The target is an N-acetyltransferase from Bacillales.

Target sequence: MIPDDFLNNLSYEQRTELWIHNIGRKNNFILVAESTEGEIIDFADFWKRETNTIPNSSDLTSIYLLEEYQGKGIGKKLLERLFLQIKQLGYQSFFVDVLAENKTRYFYEYYSAKFYKTVQIKIGGKILDEIIYIWDNVDKVLEKLKN

Starting minibinder: NEEDIPYDELTEEEKKIYRQAMKEFIPFLRELKKKNPDNEELKEALGEPDEPFRIFEFFGRVRRVGGKLKVEFAFRLR

Predicted starting complex, target first:
């Protein structure tokens, strides 16, 4: 558990920094859904990890959906926007990692993600199972997302 | 070694910091759009006023630097 004074220091100093001129390099591309009340209700980001050696592929590295907004099509719209960007960049496939216990994995499966492998990761001293999915046909997924 | 950290690998307290930073960055993007009304990338990044939500597009990194979580968000002006 991180001490409270550590969190306060990190949060305040890092939020104001702007990195404008360096965007065209290796950076996460982030999509965020905000409610009309200003609450963050969903986000996703992606980048090609250094450990990803698969040609013409990228990685979905984060997704968050506020529970009270699940089932309203927000995640679907975010995923569609992600896949459009991935296609525009020329990627043919797209990986996503998810903890085996995270219900978000069923969202990926519904949108035709295929099991790729299971790995173990260590978070806070605990060893957890993480499932890696792949979407190996970006165009086919885009057709399903556009329905 | 200061590699990007996926959100799911952050602690719960670090996740809160990340989400709060994200929430605070969006008003900055809105002000940037007001100052650059014809910028096509900002038009795309700020989303449409569709109910019940808006979608924003930008870049970011999350790293641990010297034992501190560093959250950086950015948008490119051309």
């Amino acid at each position: 558990m991180i001490p409270d004074d550590f969190l306060n220091n990190l949060s305040y100093e890092q939020r104001t920094e702007l990195w404008i001129h360096n965007i065209g390099r290796k950076n996460n591309f982030i999509l965020v859904a905000e409610s009309t009340e200003g609450e963050i209700i969903d986000f996703a980001d992606f980048w090609k990890r250094e450990t990803n050696t698969i040609p013409n592929s990228s990685d979905l590295t984060s997704i968050y959906l506020l529970e009270e907004y699940q089932g309203k099509g927000i995640g679907k719209k975010l995923l569609e926007r992600l896949f459009l960007q991935i296609k525009q960049l020329g990627y043919q496939s797209f990986f996503v990692d998810v903890l085996a216990e995270n219900k978000t994995r069923y969202f990926y499966e519904y949108y035709s993600a295929k099991f790729y492998k299971t790995v173990q990761i260590k978070i806070g001293g605990k060893i957890l199972d993480e499932i890696i999915y792949i979407w190996d046909n970006v165009d086919k997924v885009l057709e399903k997302l556009k329905n | 070694n200061e590699e990007d950290i996926p959100y799911d690998e952050l602690t719960e307290e670090e996740k809160k910091i990340y989400r709060q930073a994200m929430k605070e960055f969006i008003p900055f993007l809105r002000e940037l759009k007001k100052k650059n009304p014809d910028n096509e990338e900002l038009k795309e990044a700020l989303g449409e006023p569709d109910e019940p939500f808006r979608i924003f597009e930008f870049f970011g990194r999350v790293r641990r630097v010297g034992g501190k979580l560093k959250v950086e968000f950015a948008f490119r002006l051309r």

Every structure and binding outcome here is a computer prediction, not a measurement.

## Candidate 1

Q: Do the binder replacements F58→D and R76→H compromise binding?

A: Yes, predicted binding is weaker, and the starting design remains the baseline. F58, in the binder's first strand, pairs its backbone with target I30 and packs against I30 and V32, while loop residue R76 only grazes the target. The candidate has no reliable pose. Aspartate plausibly suits that greasy patch poorly, though the replacements are not separated.

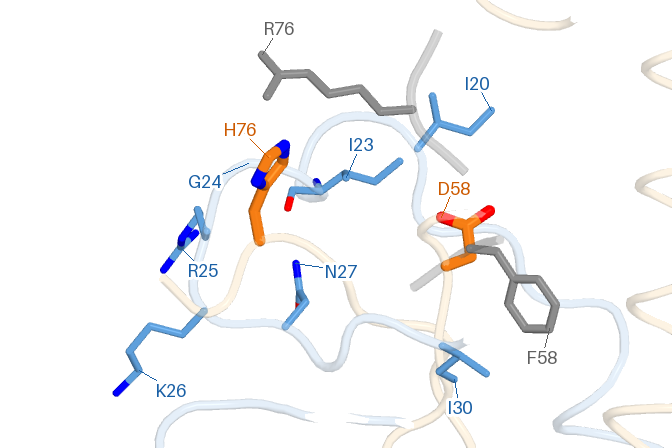
F58→D and R76→H laid onto the earlier pose near target I23 and I30, with old side chains gray, new ones orange and target residues blue. Each close-up shows one of several predicted models, with close polar atoms joined by dashes; only those that persist from model to model count as bonds in the text.

## Candidate 2

Q: Do R54→K, I55→S and G60→T hurt or help?

A: They are predicted to hurt. All lie in the first strand, where R54 pairs with target E34, I55 rests against target L31, L78 and R81, and G60 makes only slight contact. No dependable pose remains. A small polar serine may leave I55's largely hydrophobic site unfilled.

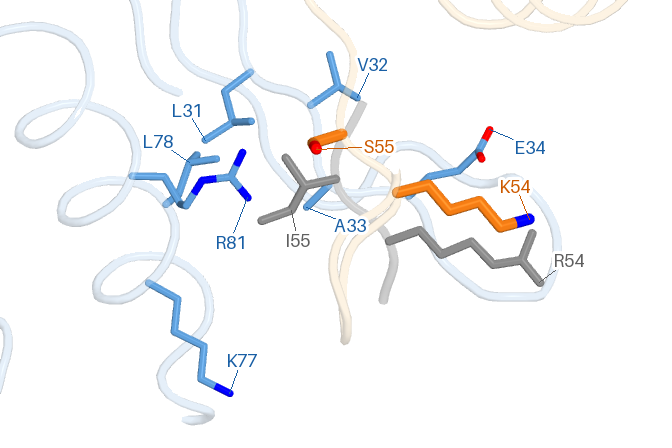
I55→S and R54→K beside target L31, E34, L78 and R81.

## Candidate 3

Q: How do Q20→M, F58→W and E72→P alter recognition of the target?

A: Modelled recognition worsens. Of the three, only F58 has steady target contacts, and the new pose is uncertain. Tryptophan may be too bulky against target I30 and V32, or proline may disrupt the binder's second strand.

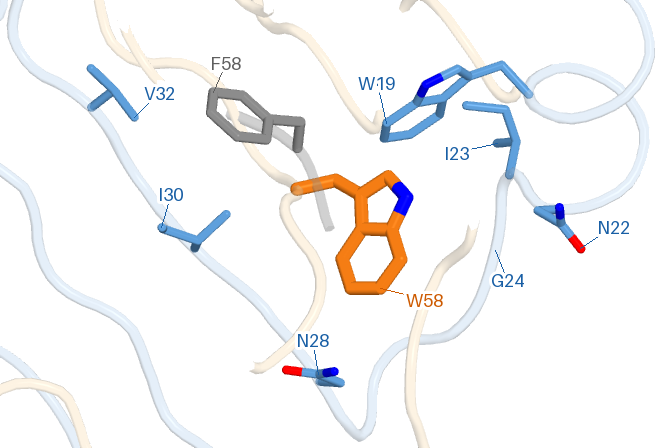
F58→W beside target W19, I30 and V32.

## Candidate 4

Q: How do I55→E, F56→R and V71→T change affinity?

A: They lower predicted affinity greatly. F56 pairs with target V32 and packs against E34, next to I55's hydrophobic site; V71 has no steady contact. The model cannot place this candidate with confidence, perhaps because charges replace two adjacent packing side chains.

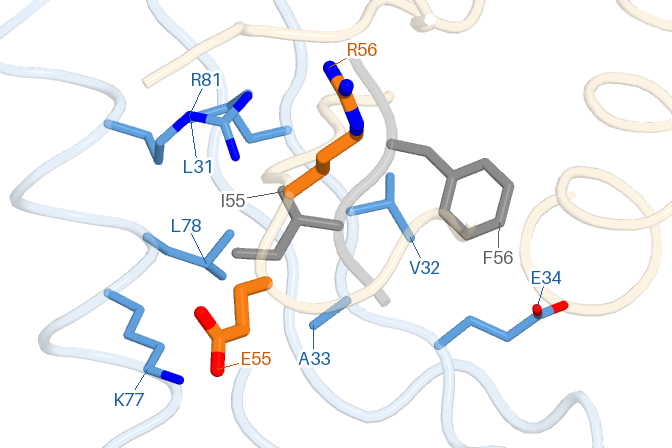
I55→E and F56→R laid onto the earlier pose near target L31, V32, E34 and L78.

## Candidate 5

Q: Is binding gained or reduced with F73→R?

A: Reduced, by prediction. F73, in the second strand, packs against target I30, and arginine leaves no reliable pose. This lone replacement suggests that the position needs a nonpolar side chain.

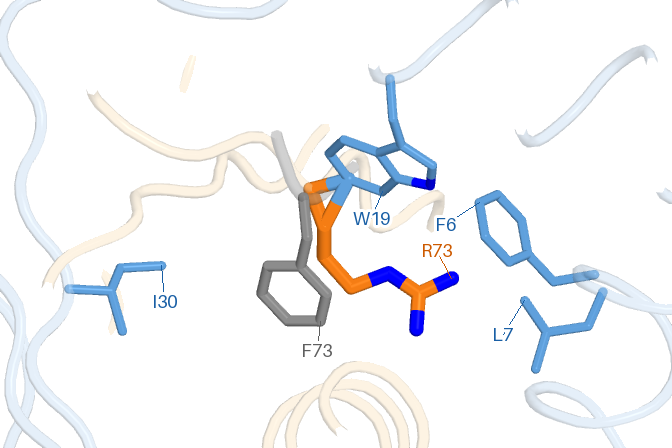
F73→R beside target W19 and I30.

## Candidate 6

Q: Tell me if K23→V and E72→K compromise binding.

A: No, computed binding is about the same, and the baseline stands. In the first helix, valine only brushes target I40, where K23 packs. K72 grazes target E13, and the shifted pose puts binder R76 near the like-charged target R25. These differences appear minor or offsetting.

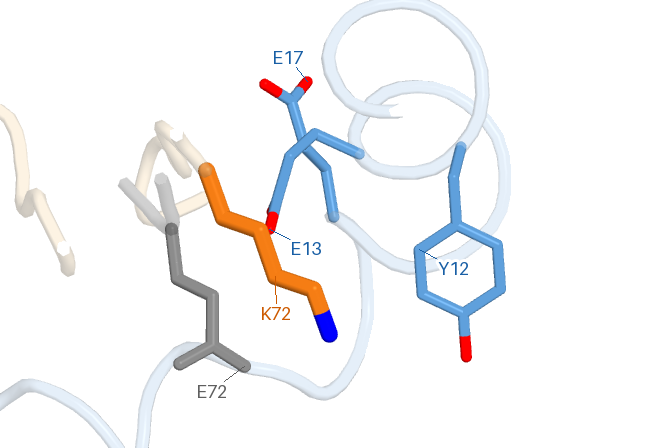
E72→K near target Y12, E13 and E17.

## Candidate 7

Q: Say whether I17→L hurts or helps.

A: It helps in the model and enters the baseline. Neither side chain at this first-helix position touches the target steadily. Elsewhere, binder E9 gains packing with target I121 and binder R61 with target I23, while binder Y18 loses its hydrogen bond to target D45. The effect seems indirect, and the contacts do not clearly explain it.

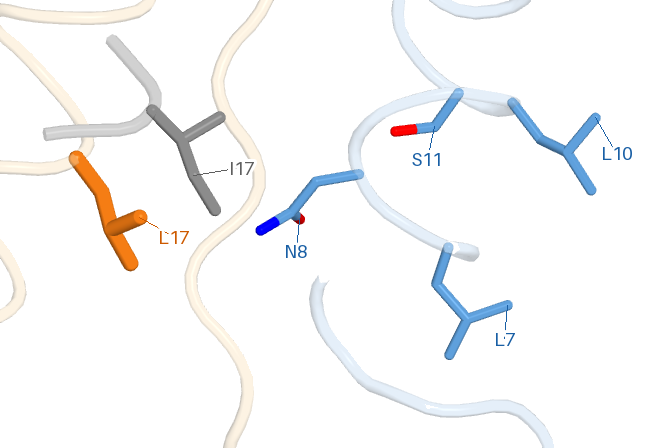
I17→L near target L7, N8, L10 and S11.

## Candidate 8

Q: What do Y7→Q, E51→L and F56→H do to recognition?

A: Predicted recognition hardly changes, so none is kept. The pose shifts, and loop position 7 trades target F43 and Y64 for D97. L51 gives up a salt bridge to target K77, while H56 retains the backbone pairing and hydrogen-bonds to target E34. Gains and losses may cancel.

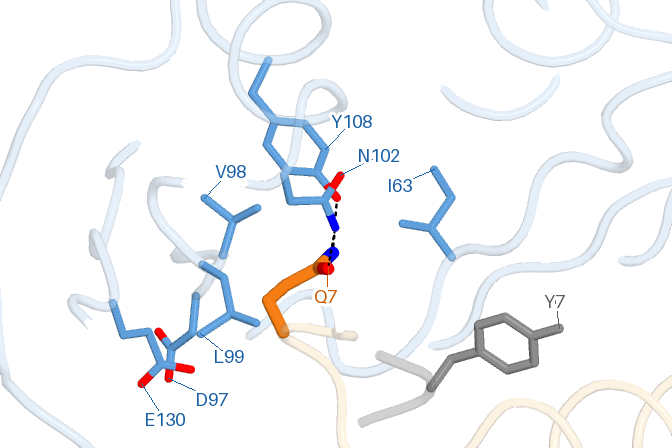
Y7→Q near target D97, V98 and L99, with the old binder laid onto the new pose.

## Candidate 9

Q: How do F56→Y and K68→L change affinity?

A: Expected affinity stays about level, as does the baseline. Tyrosine preserves F56's contacts and adds a hydrogen bond to target E34, while L68 in the second strand newly packs against target D5. Extra contacts need not bring a predicted gain.

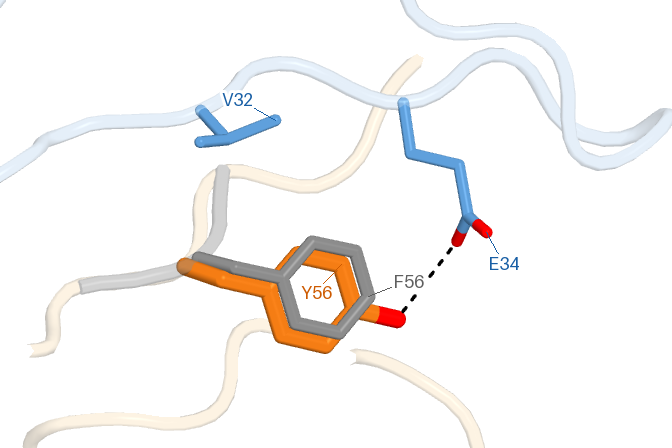
F56→Y beside target V32 and E34.

## Candidate 10

Q: Is binding gained or reduced with F53→T, I55→F and F73→M?

A: Modelled binding is reduced. In a shifted pose, loop position 53 exchanges target I41, I74 and K77 for A33. F55 keeps most of isoleucine's partners but loses target L31, and M73 leaves target I30. Binder E51's salt bridge to target K77 also breaks. Poorer hydrophobic packing is a likely cause.

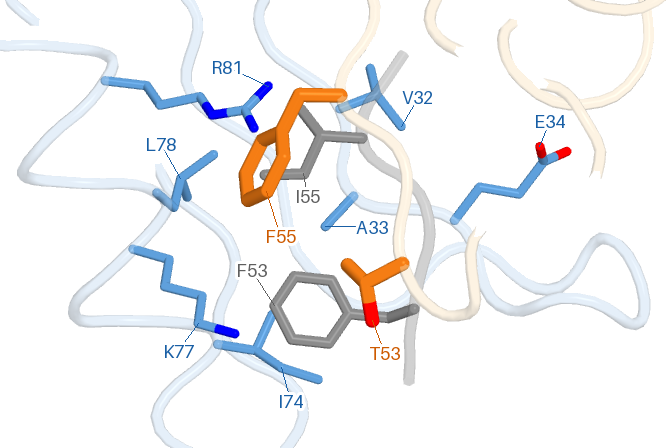
I55→F and F53→T beside target A33, I74, K77, L78 and R81.

## Candidate 11

Q: Do E12→Q, D38→E and R76→A compromise binding?

A: No, they strengthen predicted binding, and all three join L17 in the baseline. None of the old residues has a steady contact, and among the new ones only Q12 grazes target I121 and K122. The pose shifts: binder Y7 leaves target F43 for W47 and R49, and binder D8 also meets R49. This reseated loop may explain the gain, but no single replacement can be credited.

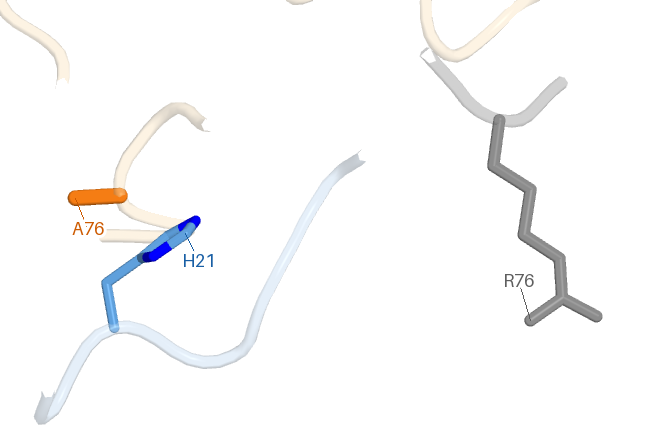
R76→A near target H21, with the old binder laid onto the new pose.

## Candidate 12

Q: Do A21→M and G67→N hurt or help?

A: They hurt badly in the prediction. A21, in the first helix, only brushes target Q14, and loop residue G67 has no steady partner, yet no trustworthy pose survives. The contacts do not explain this; the binder's shape may depend on a small residue at either site.

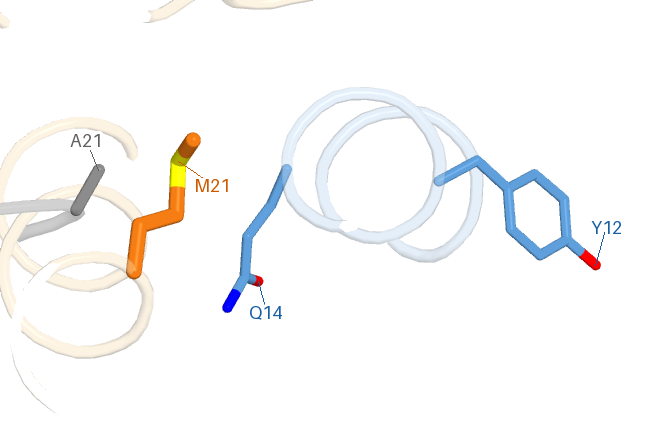
A21→M near target Y12 and Q14.

## Candidate 13

Q: How do E14→F, P27→L and V62→F alter recognition?

A: Computed recognition becomes far worse. Position 27 in the first helix loses target I40, position 62 in the first strand loses target W47, and F14 finds no partner. Binder Y7 and D8 leave target R49 as the pose shifts. The larger side chains may prevent the baseline's fit.

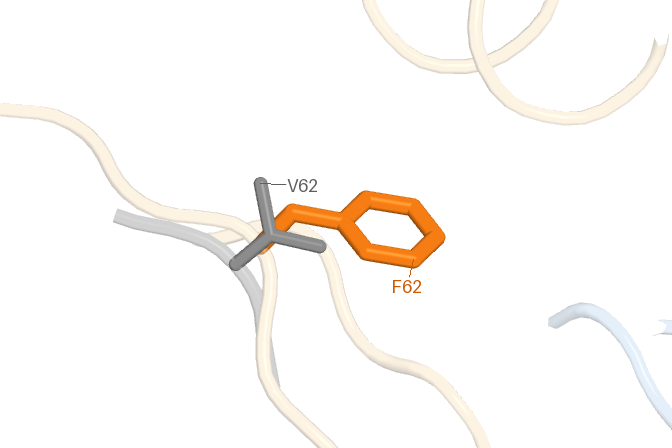
V62→F with the old binder laid onto the new pose and no target residue close enough to draw.

## Candidate 14

Q: How do L17→P, E24→K and R61→L change affinity?

A: Predicted affinity falls sharply. All three original residues touch the target only lightly, and the candidate has no reliable pose. Proline could distort the first helix, though the other replacements may contribute.

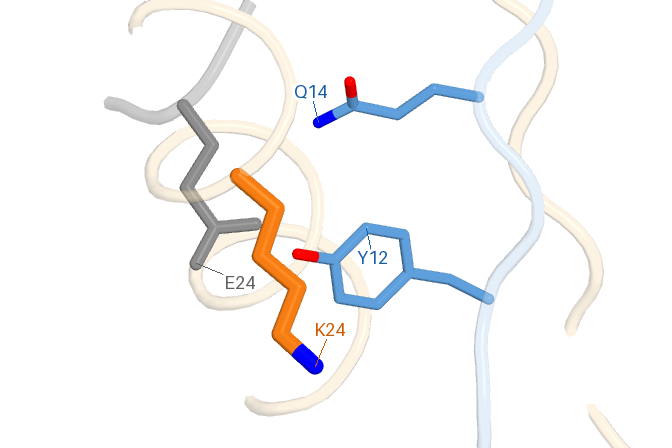
E24→K laid onto the earlier pose near target Y12 and Q14.

## Candidate 15

Q: Is binding gained or reduced with F53→I?

A: Greatly reduced, in the model. Isoleucine keeps target I74 and picks up I41 but loses K77. The pose shifts, taking binder Y7 off target W47 and R49, and binder D8 off R49. Hydrophobicity alone seems insufficient here; the ring's reach may help position the whole binder.

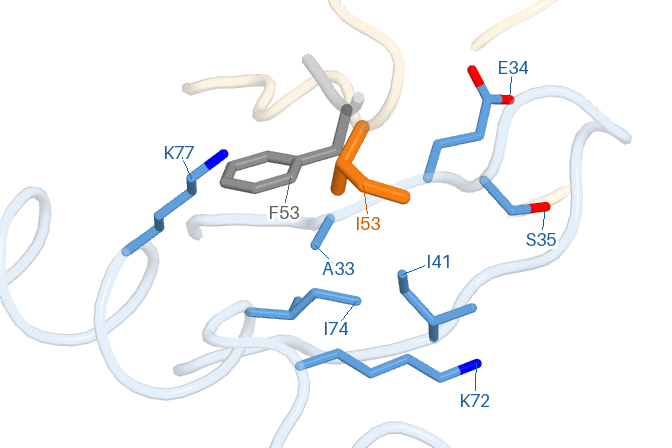
F53→I beside target I41, I74 and K77.

## Candidate 16

Q: Tell me if E24→L compromises binding.

A: No, predicted binding is essentially intact, and the baseline keeps E24. A light touch on target Q14 disappears, while binder F28 gains packing with target L7. This helix position seems to contribute little directly.

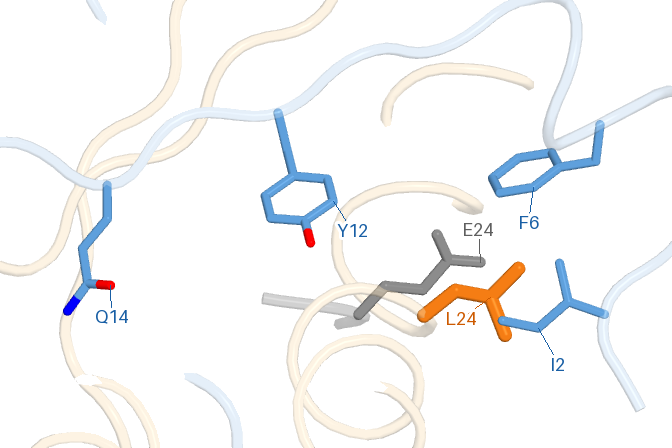
E24→L near target F6, Y12 and Q14.

## Candidate 17

Q: Say whether R54→L, F56→Y and K70→Q hurt or help.

A: They hurt modelled binding severely. The backbone pairing at 54 and 56 survives, but position 70 loses target R15, and the shifted pose again pulls binder Y7 and D8 from target R49. Y56 is tolerated in candidate 9, so suspicion falls on the other two, although the baseline has changed since.

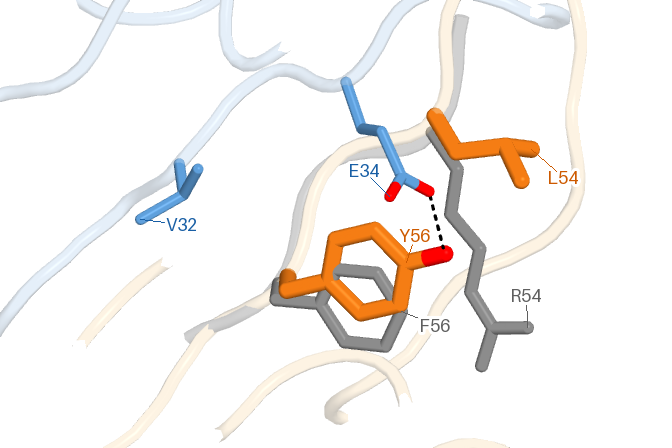
F56→Y and R54→L beside target V32 and E34.

## Candidate 18

Q: How does N36→Y alter recognition?

A: Predicted recognition worsens. Neither residue at this loop position holds a steady target contact. The pose shifts, but the contacts offer no explanation for the loss.

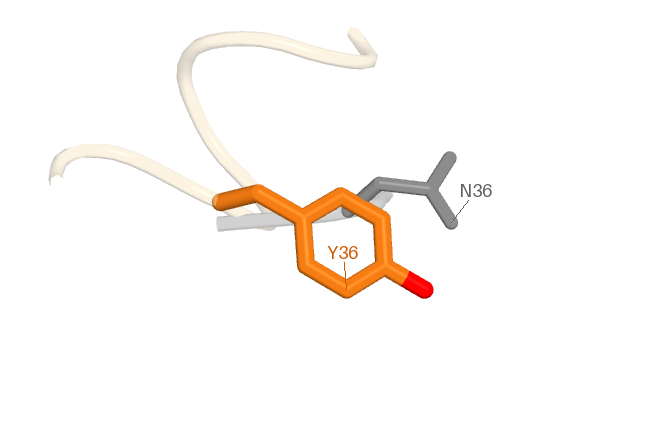
N36→Y with the old binder laid onto the new pose and no target residue close enough to draw.

## Candidate 19

Q: How do N36→Y and F59→W change affinity?

A: They raise predicted affinity, and both enter the baseline. Where F59 packs against target F29, the broader tryptophan also reaches R25, K26, N28, Q85 and L89. Y36 now rests on target P3 and F6, and binder V71 pairs its backbone with target E17. Since Y36 alone is unfavorable, W59 appears to make the difference, though it is never tried without Y36.

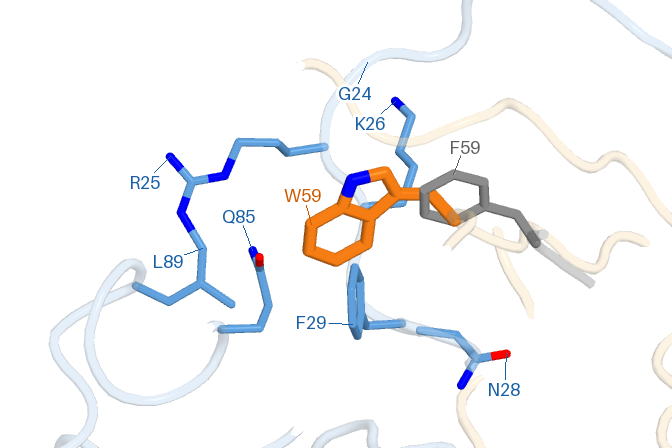
F59→W beside target R25, K26, N28, F29, Q85 and L89.

## The design and its lessons

Candidate 19 is the best overall, with a confidently modelled interface and far better predicted binding than the start. It carries E12→Q, I17→L, N36→Y, D38→E, F59→W and R76→A.

Final sequence: NEEDIPYDELTQEEKKLYRQAMKEFIPFLRELKKKYPENEELKEALGEPDEPFRIFEFWGRVRRVGGKLKVEFAFALR

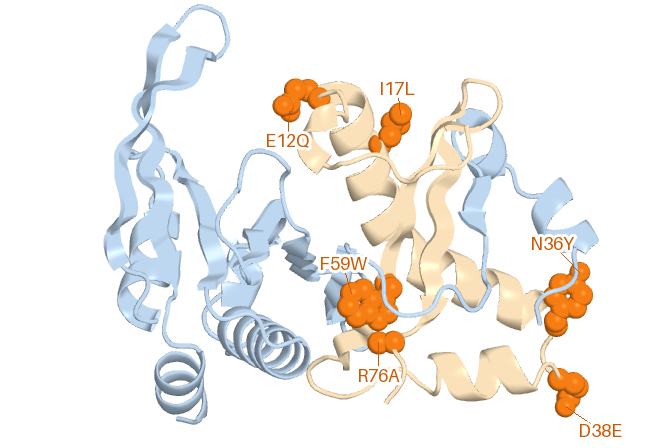
The final complex, with the target pale blue, the binder pale orange and side chains that differ from the start as orange spheres.

The predictions favor a binder whose strands pair with the target's: positions 54, 56, 58 and 60 along target E34, V32, I30 and N28, and positions 71 and 73 along target E17 and W19.

Around that backbone, they favor phenylalanine at 53 against target I74 and K77, isoleucine at 55 against target L31 and L78, and phenylalanines at 58 and 73 over target I30. Position 59 suits a broad tryptophan near target F29, here accompanied by Y36, while position 56 appears to accept several aromatic rings. Binder Y7 is best seated by target W47 and R49, with salt bridges from binder D8, R30 and E57 to target R49, E34 and R81, respectively.

The predictions argue against a charge at 73 and a smaller side chain at 53. Less certainly, because these changes come in groups, they disfavor polar residues at 55 and 58, new prolines in helices or strands, and extra bulk at 21, 27 or 62.